Side-chain changes in a minibinder against a Bacillota N-acetyltransferase

The target, an N-acetyltransferase from Bacillota or possibly one domain of it: MIRPLVESDFNAAIQIVNRNWKNVYVGYVNQGLLNDAGCQERSQQLREDFINHRLSEYVWEESGQILGLLSMGTTADTDKASAFEIWRIYIAAEAQGKGIGGRLLVFAEQMAKENGYSEIIIWAFSENARAIRFYQKYGYQIDKKAYLNAPYLTYGTRLSKNIS

The starting minibinder, 68 residues long: MDPLEIIEKVDESKLTPRERAAYRDIKKMARRYRKNGVDQRGLEAVAEGFQRGDPVYDIYGYMRRAFA

Predicted structure:
């Protein structure tokens, strides 16, 4: 079930994000982002996005348990100034492979349409082949690959979909 | 030269109001990096971005891009 994030969800949502970072990105993202200080900075950024209403935040909940996080809003990419962006989409490890990611993705696309957007974008680390294949399965196309400077120190891939 | 000093001394008079808001967020994040011991190469990259004259929104993305 997809519903708006509320403050009491915050610790569960942060845990999903940070566990995904440590488990999935450990082989290619700068290790300085995977330690406690990096996790804490990422958690603070999520909190600020929520408190300041910079992004729209949703959770996937089953039986009182938070199993997914979706963050979305306007993009900062200057070459895509009119696009909607999925900033975060994370699924708890024990809930992966159950179609939750696809349901969150479709929900984000519907929200983008309702807010008047005709294009939606996502960034993935380029070495995250599973995520890139997942987005391509849902009709996204690679439109940019770029080396991400510190703090990431790895390549990123942007994917785009026309949702008119 | 200290990356945080470089970041904090950027000339705001050259920024649009929207760019200035992003710059203030960058400063807040940079101070947290220093205070909490986040990988200092992130501070160096941001300082270098300002020194090169990179667009403020590109520099903002160096510190705040979230990934799926």
């Amino acid at each position: 079930m997809i519903r708006p994030l509320v403050e009491s969800d915050f610790n569960a949502a942060i845990q999903i994000v940070n566990r995904n970072w440590k488990n999935v990105y450990v082989g290619y993202v700068n290790q300085g982002l995977l330690n406690d200080a990096g996790c804490q900075e990422r958690s603070q950024q999520l909190r600020e996005d929520f408190i300041n209403h910079r992004l729209s935040e949703y959770v996937w909940e089953e039986s009182g348990q938070i199993l997914g996080l979706l963050s979305m809003g306007t993009t900062a990419d200057t070459d895509k100034a009119s696009a909607f962006e999925i900033w975060r989409i994370y699924i708890a490890a024990e809930a992966q492979g159950k179609g939750i990611g696809g349901r969150l993705l479709v929900f984000a696309e519907q929200m983008a349409k309702e807010n008047g957007y005709s294009e939606i974008i996502i960034w993935a680390f380029s070495e995250n082949a599973r995520a890139i294949r997942f987005y391509q399965k849902y009709g996204y196309q690679i439109d940019k690959k770029a080396y991400l400077n510190a703090p990431y120190l790895t390549y990123g891939t942007r994917l785009s979909k026309n949702i008119s | 030269m200290d990356p945080l000093e470089i970041i904090e001394k950027v000339d705001e008079s050259k920024l649009t109001p929207r760019e200035r808001a992003a710059y203030r967020d960058i400063k807040k994040m940079a101070r947290r990096y220093r205070k909490n011991g986040v990988d200092q190469r992130g501070l160096e990259a941001v300082a270098e971005g300002f020194q090169r004259g990179d667009p403020v929104y590109d520099i903002y993305g160096y510190m705040r891009r979230a990934f799926a």

One side of the target site is helical and polar, with E41, Q44, Q45, E48 and D49, and R54 in a loop nearby. Target strands supply W87, Y90 and W123, while loops contribute N30, T75 to T78 and N149 to Y152. The binder meets this surface mainly with helices 2, 3 and 4 and the adjoining loops.

All structures and binding changes here are computed predictions, not experimental observations. Each round is compared with the reference, the best design up to that point.

Round 1 makes the change R32→Q in binder helix 2, which is predicted to be harmful. The arginine forms salt bridges with target E41 and E48 and rests against Q44. The variant cannot be placed reliably on the target, so its contacts are unknown, but a neutral amide is probably a poor substitute for a positive charge between glutamates.

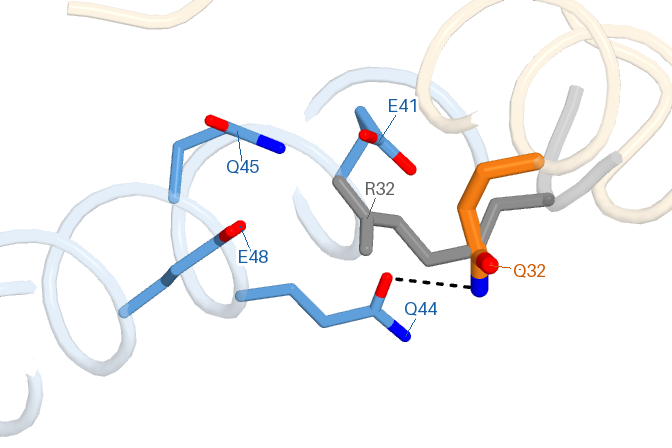
R32→Q, with the old side chain in gray, the new one in orange and target E41, Q44, Q45 and E48 in blue. These views use one predicted model apiece and draw its polar contacts as dashes; only those that persist from model to model count as bonds in the text.

In round 2, R65→P in helix 4 is predicted to be very harmful. Binder R65 pairs with target D77, lies against W123 and Y152, and hydrogen-bonds to Y152 through its backbone. No trustworthy pose emerges for the variant. Proline removes the charge and the long side chain and tends to disrupt helices, any of which could contribute.

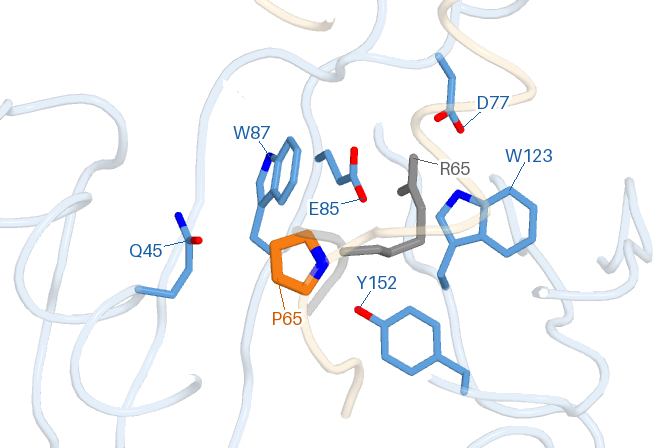
R65→P near target D77, E85, W87, W123 and Y152.

Round 3 tries V38→I in the loop after helix 2, and the prediction is that it does harm. The valine sits against target A37. Isoleucine is just one carbon larger, which suggests a tight fit, although the variant's placement is too uncertain to show a clash.

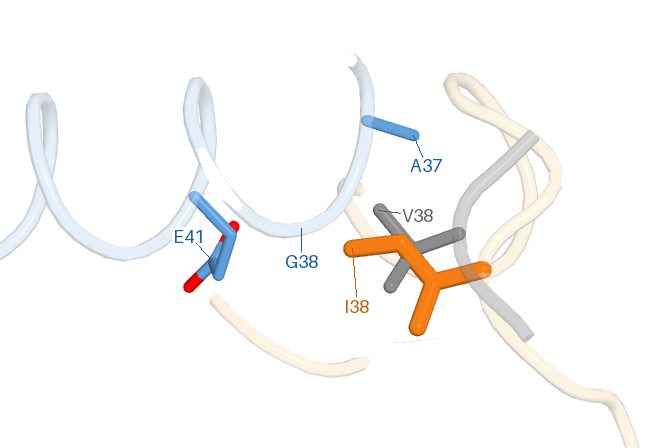
V38→I beside target A37, G38 and E41.

M63→A in helix 4, the change in round 4, is predicted to be very harmful. Binder M63 reaches target Q45 through a backbone hydrogen bond, which alanine could also make, so that contact does not explain the result. The variant has no dependable pose; perhaps methionine supports the binder's own fold.

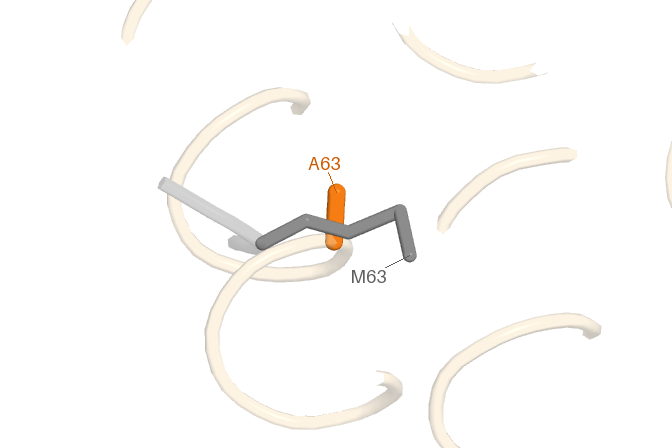
M63→A, with the variant laid onto the reference pose and no target residue close enough to draw.

Round 5 brings G42→L to helix 3 and is predicted to be helpful. Glycine only grazes target A150 and P151, whereas leucine settles against the P151 ring, a natural partner for a nonpolar side chain. The binder also shifts. Its D25 and K28 gain salt bridges to target R54 and E48 respectively, and its Y62 hydrogen-bonds to the backbone of target A150, while its M29 and R64 lose contact with target Q45. The benefit may come from both the local packing and the shift. This variant becomes the reference.

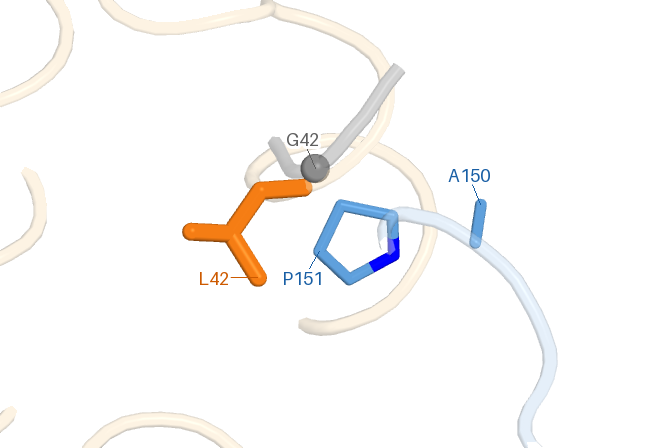
G42→L beside target A150 and P151.

In round 6, R41→S in helix 3 is predicted to be harmless, with no clear gain. Arginine hydrogen-bonds to target N30, while serine hardly reaches N30, A150 or P151. A new hydrogen bond from binder Y33 to target Q45 may offset the loss. The reference stays as it is.

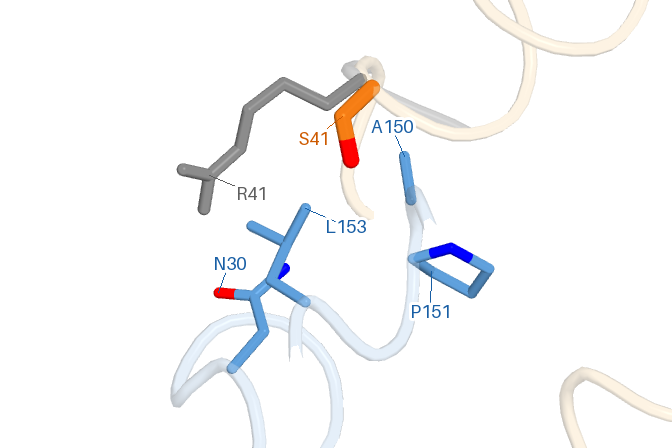
R41→S near target N30, A150, P151 and L153.

Round 7 combines Y33→I in helix 2 with G37→K in the following loop, a pair predicted to be very helpful. Tyrosine leans on target E41, which isoleucine scarcely meets, and lysine, like the glycine before it, only brushes target A37. The new packing is elsewhere: binder D39, R41 and P55 meet target P151, A150 and T78 respectively. The binder may be seated better overall, but neither change can be credited alone. Both are carried forward.

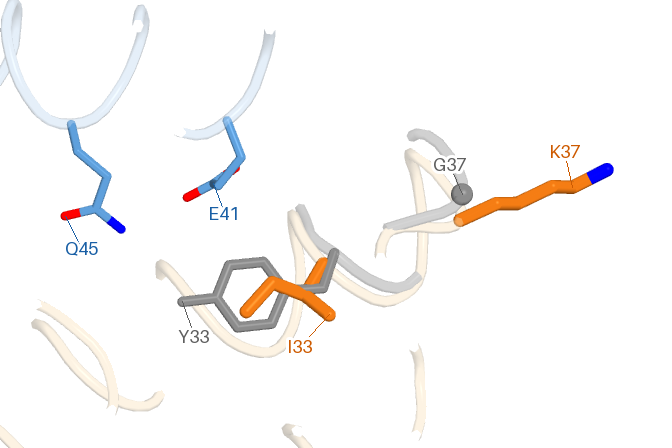
Y33→I and G37→K, shown with target E41 and Q45.

Round 8 applies R41→S to this new reference, and here it is predicted to be helpful. Serine gives up the arginine's hydrogen bond to target N30 and its packing against A150. Binder V38 gains contact with target E41, while binder D39 leaves target P151. These contacts do not clearly explain the gain, but the same change can evidently fare differently as its surroundings change. S41 joins the reference.

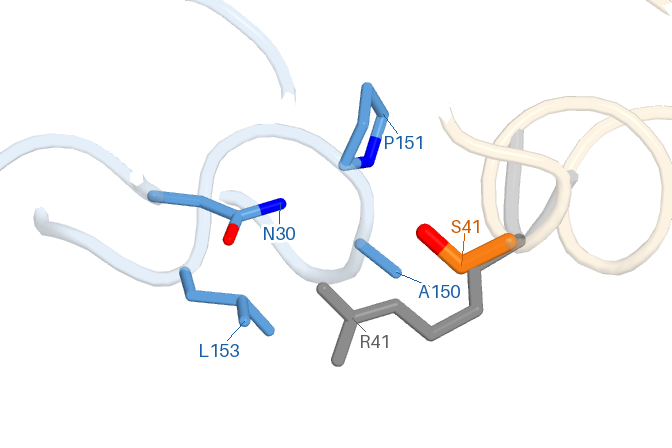
R41→S, shown with target N30, A150, P151 and L153.

The prediction for round 9, P55→Q in the loop before helix 4, is neutral. Both residues lie against target T78, and glutamine adds a hydrogen bond to it. Such a bond may do little more than replace bonds to water. Proline stays.

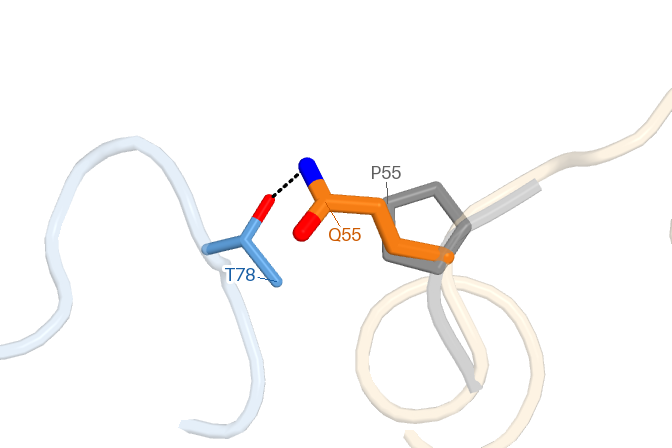
P55→Q beside target T78.

Round 10 tests the loop change V38→P, predicted to be very harmful. Proline touches target A37 and E41 just as valine does, so the local contacts do not account for it. Farther away, binder Y60 gains a hydrogen bond to target R54 and binder D58 loses one to the backbone of target T78, among other shifts. Taken with the isoleucine result, this suggests that the loop depends on valine's particular size and backbone shape.

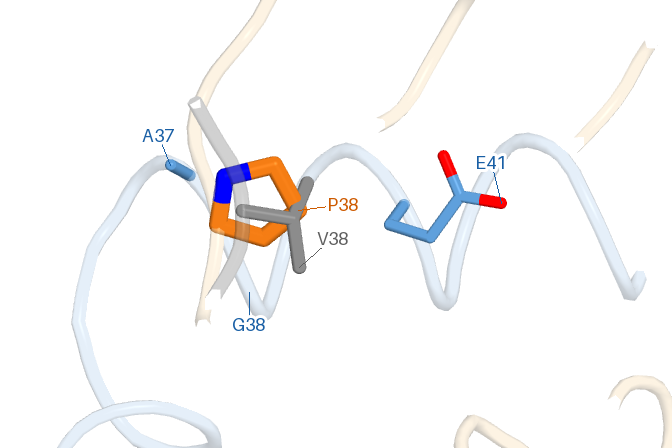
V38→P beside target A37, G38 and E41.

In round 11, A45→W in helix 3 is predicted to be harmful. Alanine makes only marginal contact with target A150, while tryptophan reaches N149. Helix 4 adjusts too, as binder A66 meets target P151 and binder Y57 parts from target A76. The bulky ring may gain its contact at the expense of the wider fit.

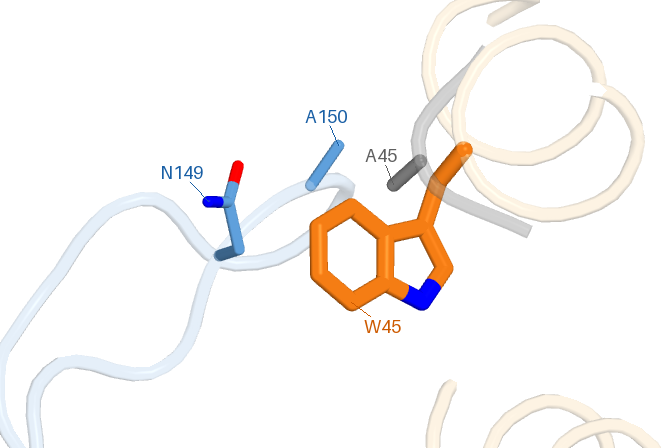
A45→W beside target N149 and A150.

Harm is also predicted for round 12, D25→Q in helix 2. The aspartate's salt bridge with target R54 becomes a hydrogen bond from a neutral amide, plausibly a weaker attraction. Binder Y62 also loses its packing against target A150 and P151.

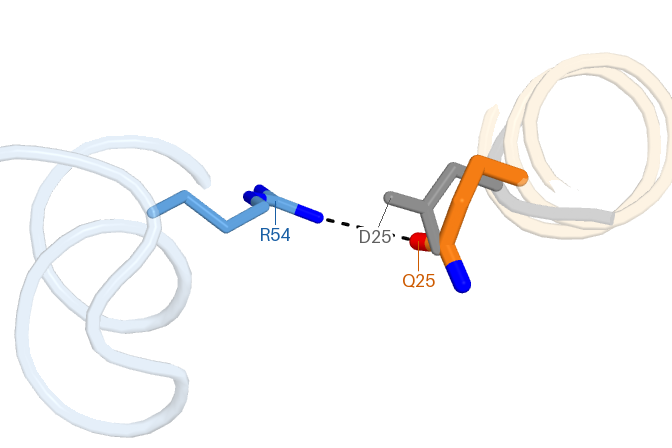
D25→Q beside target R54.

Round 13 makes Y62→Q in helix 4, and the change is predicted to be harmful. Tyrosine spreads over target A150, P151 and Y152, hydrogen-bonds to the backbone of N149 and A150, and bonds to Y152 through its own backbone. Glutamine keeps only the bond to A150. This target loop seems to favor a broad ring with a polar tip over a polar group alone.

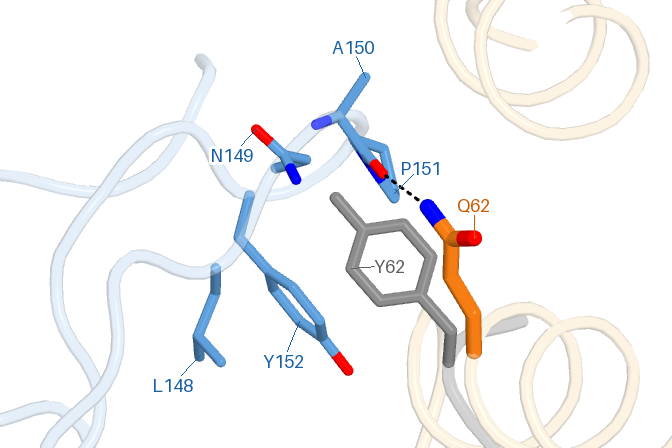
Y62→Q alongside target residues L148 to Y152.

D25→H, in round 14, is predicted to be harmless but no improvement. Like glutamine, histidine trades the salt bridge with target R54 for a hydrogen bond, but it also lies against the arginine. That packing may supply the compensation glutamine lacks. The reference keeps aspartate.

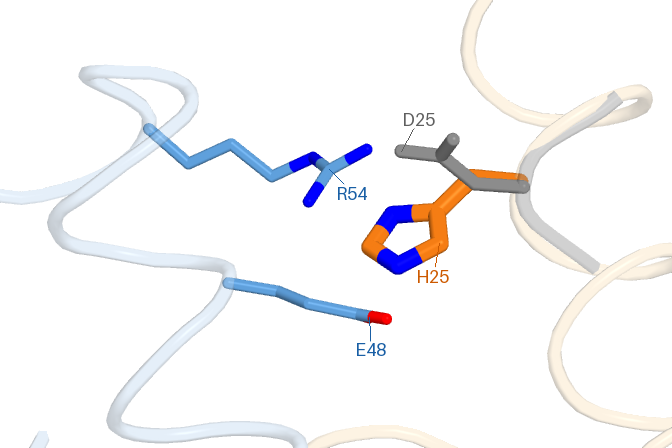
D25→H near target E48 and R54.

Round 15 introduces Y57→L in helix 4, which is predicted to be helpful. Tyrosine presses on target A76, whereas leucine only skims A76 and T78. Meanwhile binder R18 gains hydrogen bonds to target T74 and the backbone of T75, and binder R64 gains one to target Q45. The smaller side chain may let these other groups approach. L57 is carried forward.

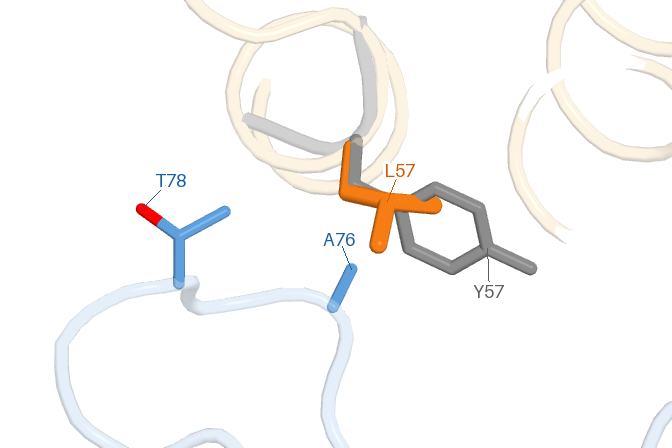
Y57→L beside target A76 and T78.

In round 16, R18→L in helix 2 is predicted to be harmful. Leucine cannot make the arginine's hydrogen bonds to target T74 and T75 and finds no lasting contact of its own. Binder L57 now meets target T78, apparently too little to compensate. This supports the idea that the arginine's bonds contribute to the previous round's gain.

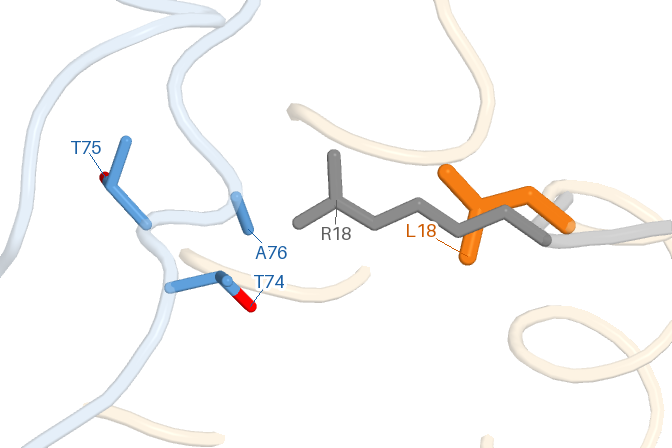
R18→L near target T74, T75 and A76.

Round 17 places F67→N at the end of helix 4, with a very harmful predicted effect. The phenylalanine, which in the starting design lies among target residues including W21, W123 and Y152, by now rests against target L33, E41, R42 and Q45. Asparagine keeps all of these but L33. Binder A66 also loses target L33, and binder Y62 loses its packing on target A150 and P151. A small amide probably cannot replace the ring's nonpolar surface.

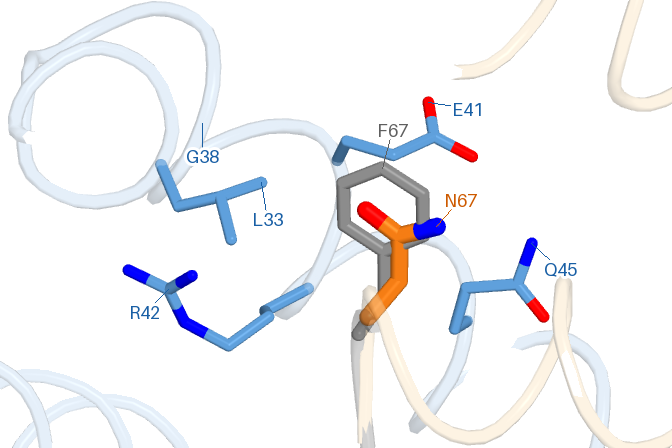
F67→N among target L33, G38, E41, R42 and Q45.

F67→Q, in round 18, is likewise predicted to be very harmful. Glutamine touches target E41 and Q45 but neither L33 nor R42, and binder Y62 again loses packing on target A150 and P151. A longer amide does not rescue the position, which points to a need for nonpolar bulk.

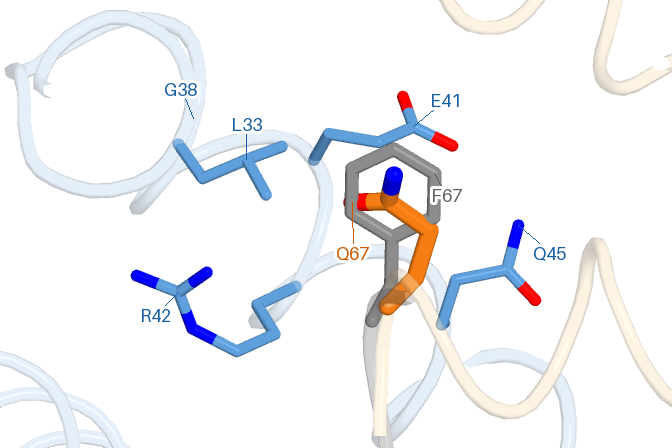
F67→Q among target L33, G38, E41, R42 and Q45.

Round 19 tries D39→N in the loop before helix 3 and is predicted to be harmful. Asparagine preserves the hydrogen bond to target N30 and the contact with G32, and even adds P151, so the local picture offers no explanation. The cost may lie farther off, where binder R18 and R64 lose hydrogen bonds to target T74 and Q45 respectively, and binder Y62 slips off target P151.

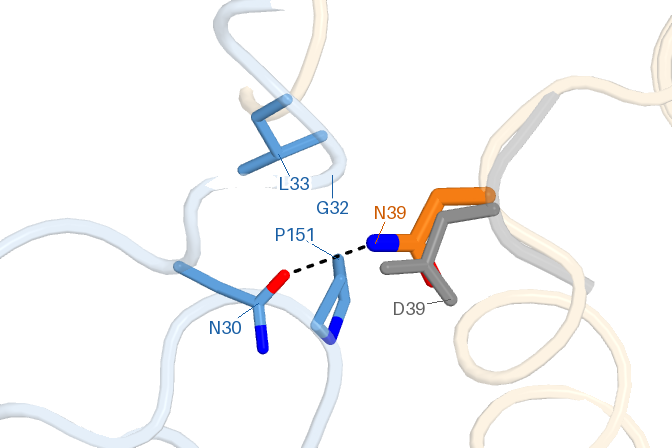
D39→N near target N30, G32, L33 and P151.

The best design overall is the reference from round 15, carrying Y33→I, G37→K, R41→S, G42→L and Y57→L. It is predicted to bind far better than the start, and its interface is modelled with confidence.

Its sequence: MDPLEIIEKVDESKLTPRERAAYRDIKKMARRIRKNKVDQSLLEAVAEGFQRGDPVLDIYGYMRRAFA

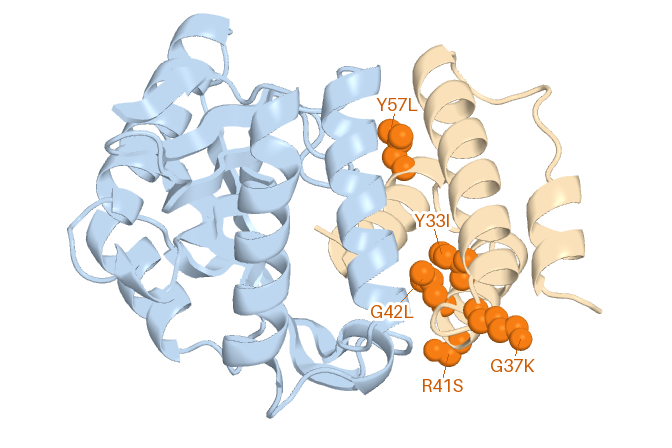
The whole final complex, with the target in pale blue, the binder in pale orange and side chains that differ from the start as orange spheres.

Against this target, the predictions favor a binder anchored by helix 4. They call for phenylalanine at 67 against target L33 and the helix bearing E41, tyrosine at 62 across the target's N149 to Y152 loop, and arginine at 65 beside target D77, E85, W87 and W123, though proline is the only alternative tried there. Methionine at 63 is strongly preferred to alanine. Along helix 2 they favor complementary polar groups: arginine at 18 for target T74 and T75, arginine at 32 for target E41 and E48, and aspartate or histidine at 25 for target R54.

In the middle of the binder, the predictions favor valine at 38, aspartate at 39 and a nonpolar leucine at 42 against target P151. Isoleucine at 33 and lysine at 37 are favored as a pair, along with the smaller serine at 41 once that pair is present, and leucine at 57. They argue against proline at 38 or 65, extra bulk at 38 or 45, leucine at 18, and neutral amides in place of the charges at 25, 32 and 39 or the rings at 62 and 67.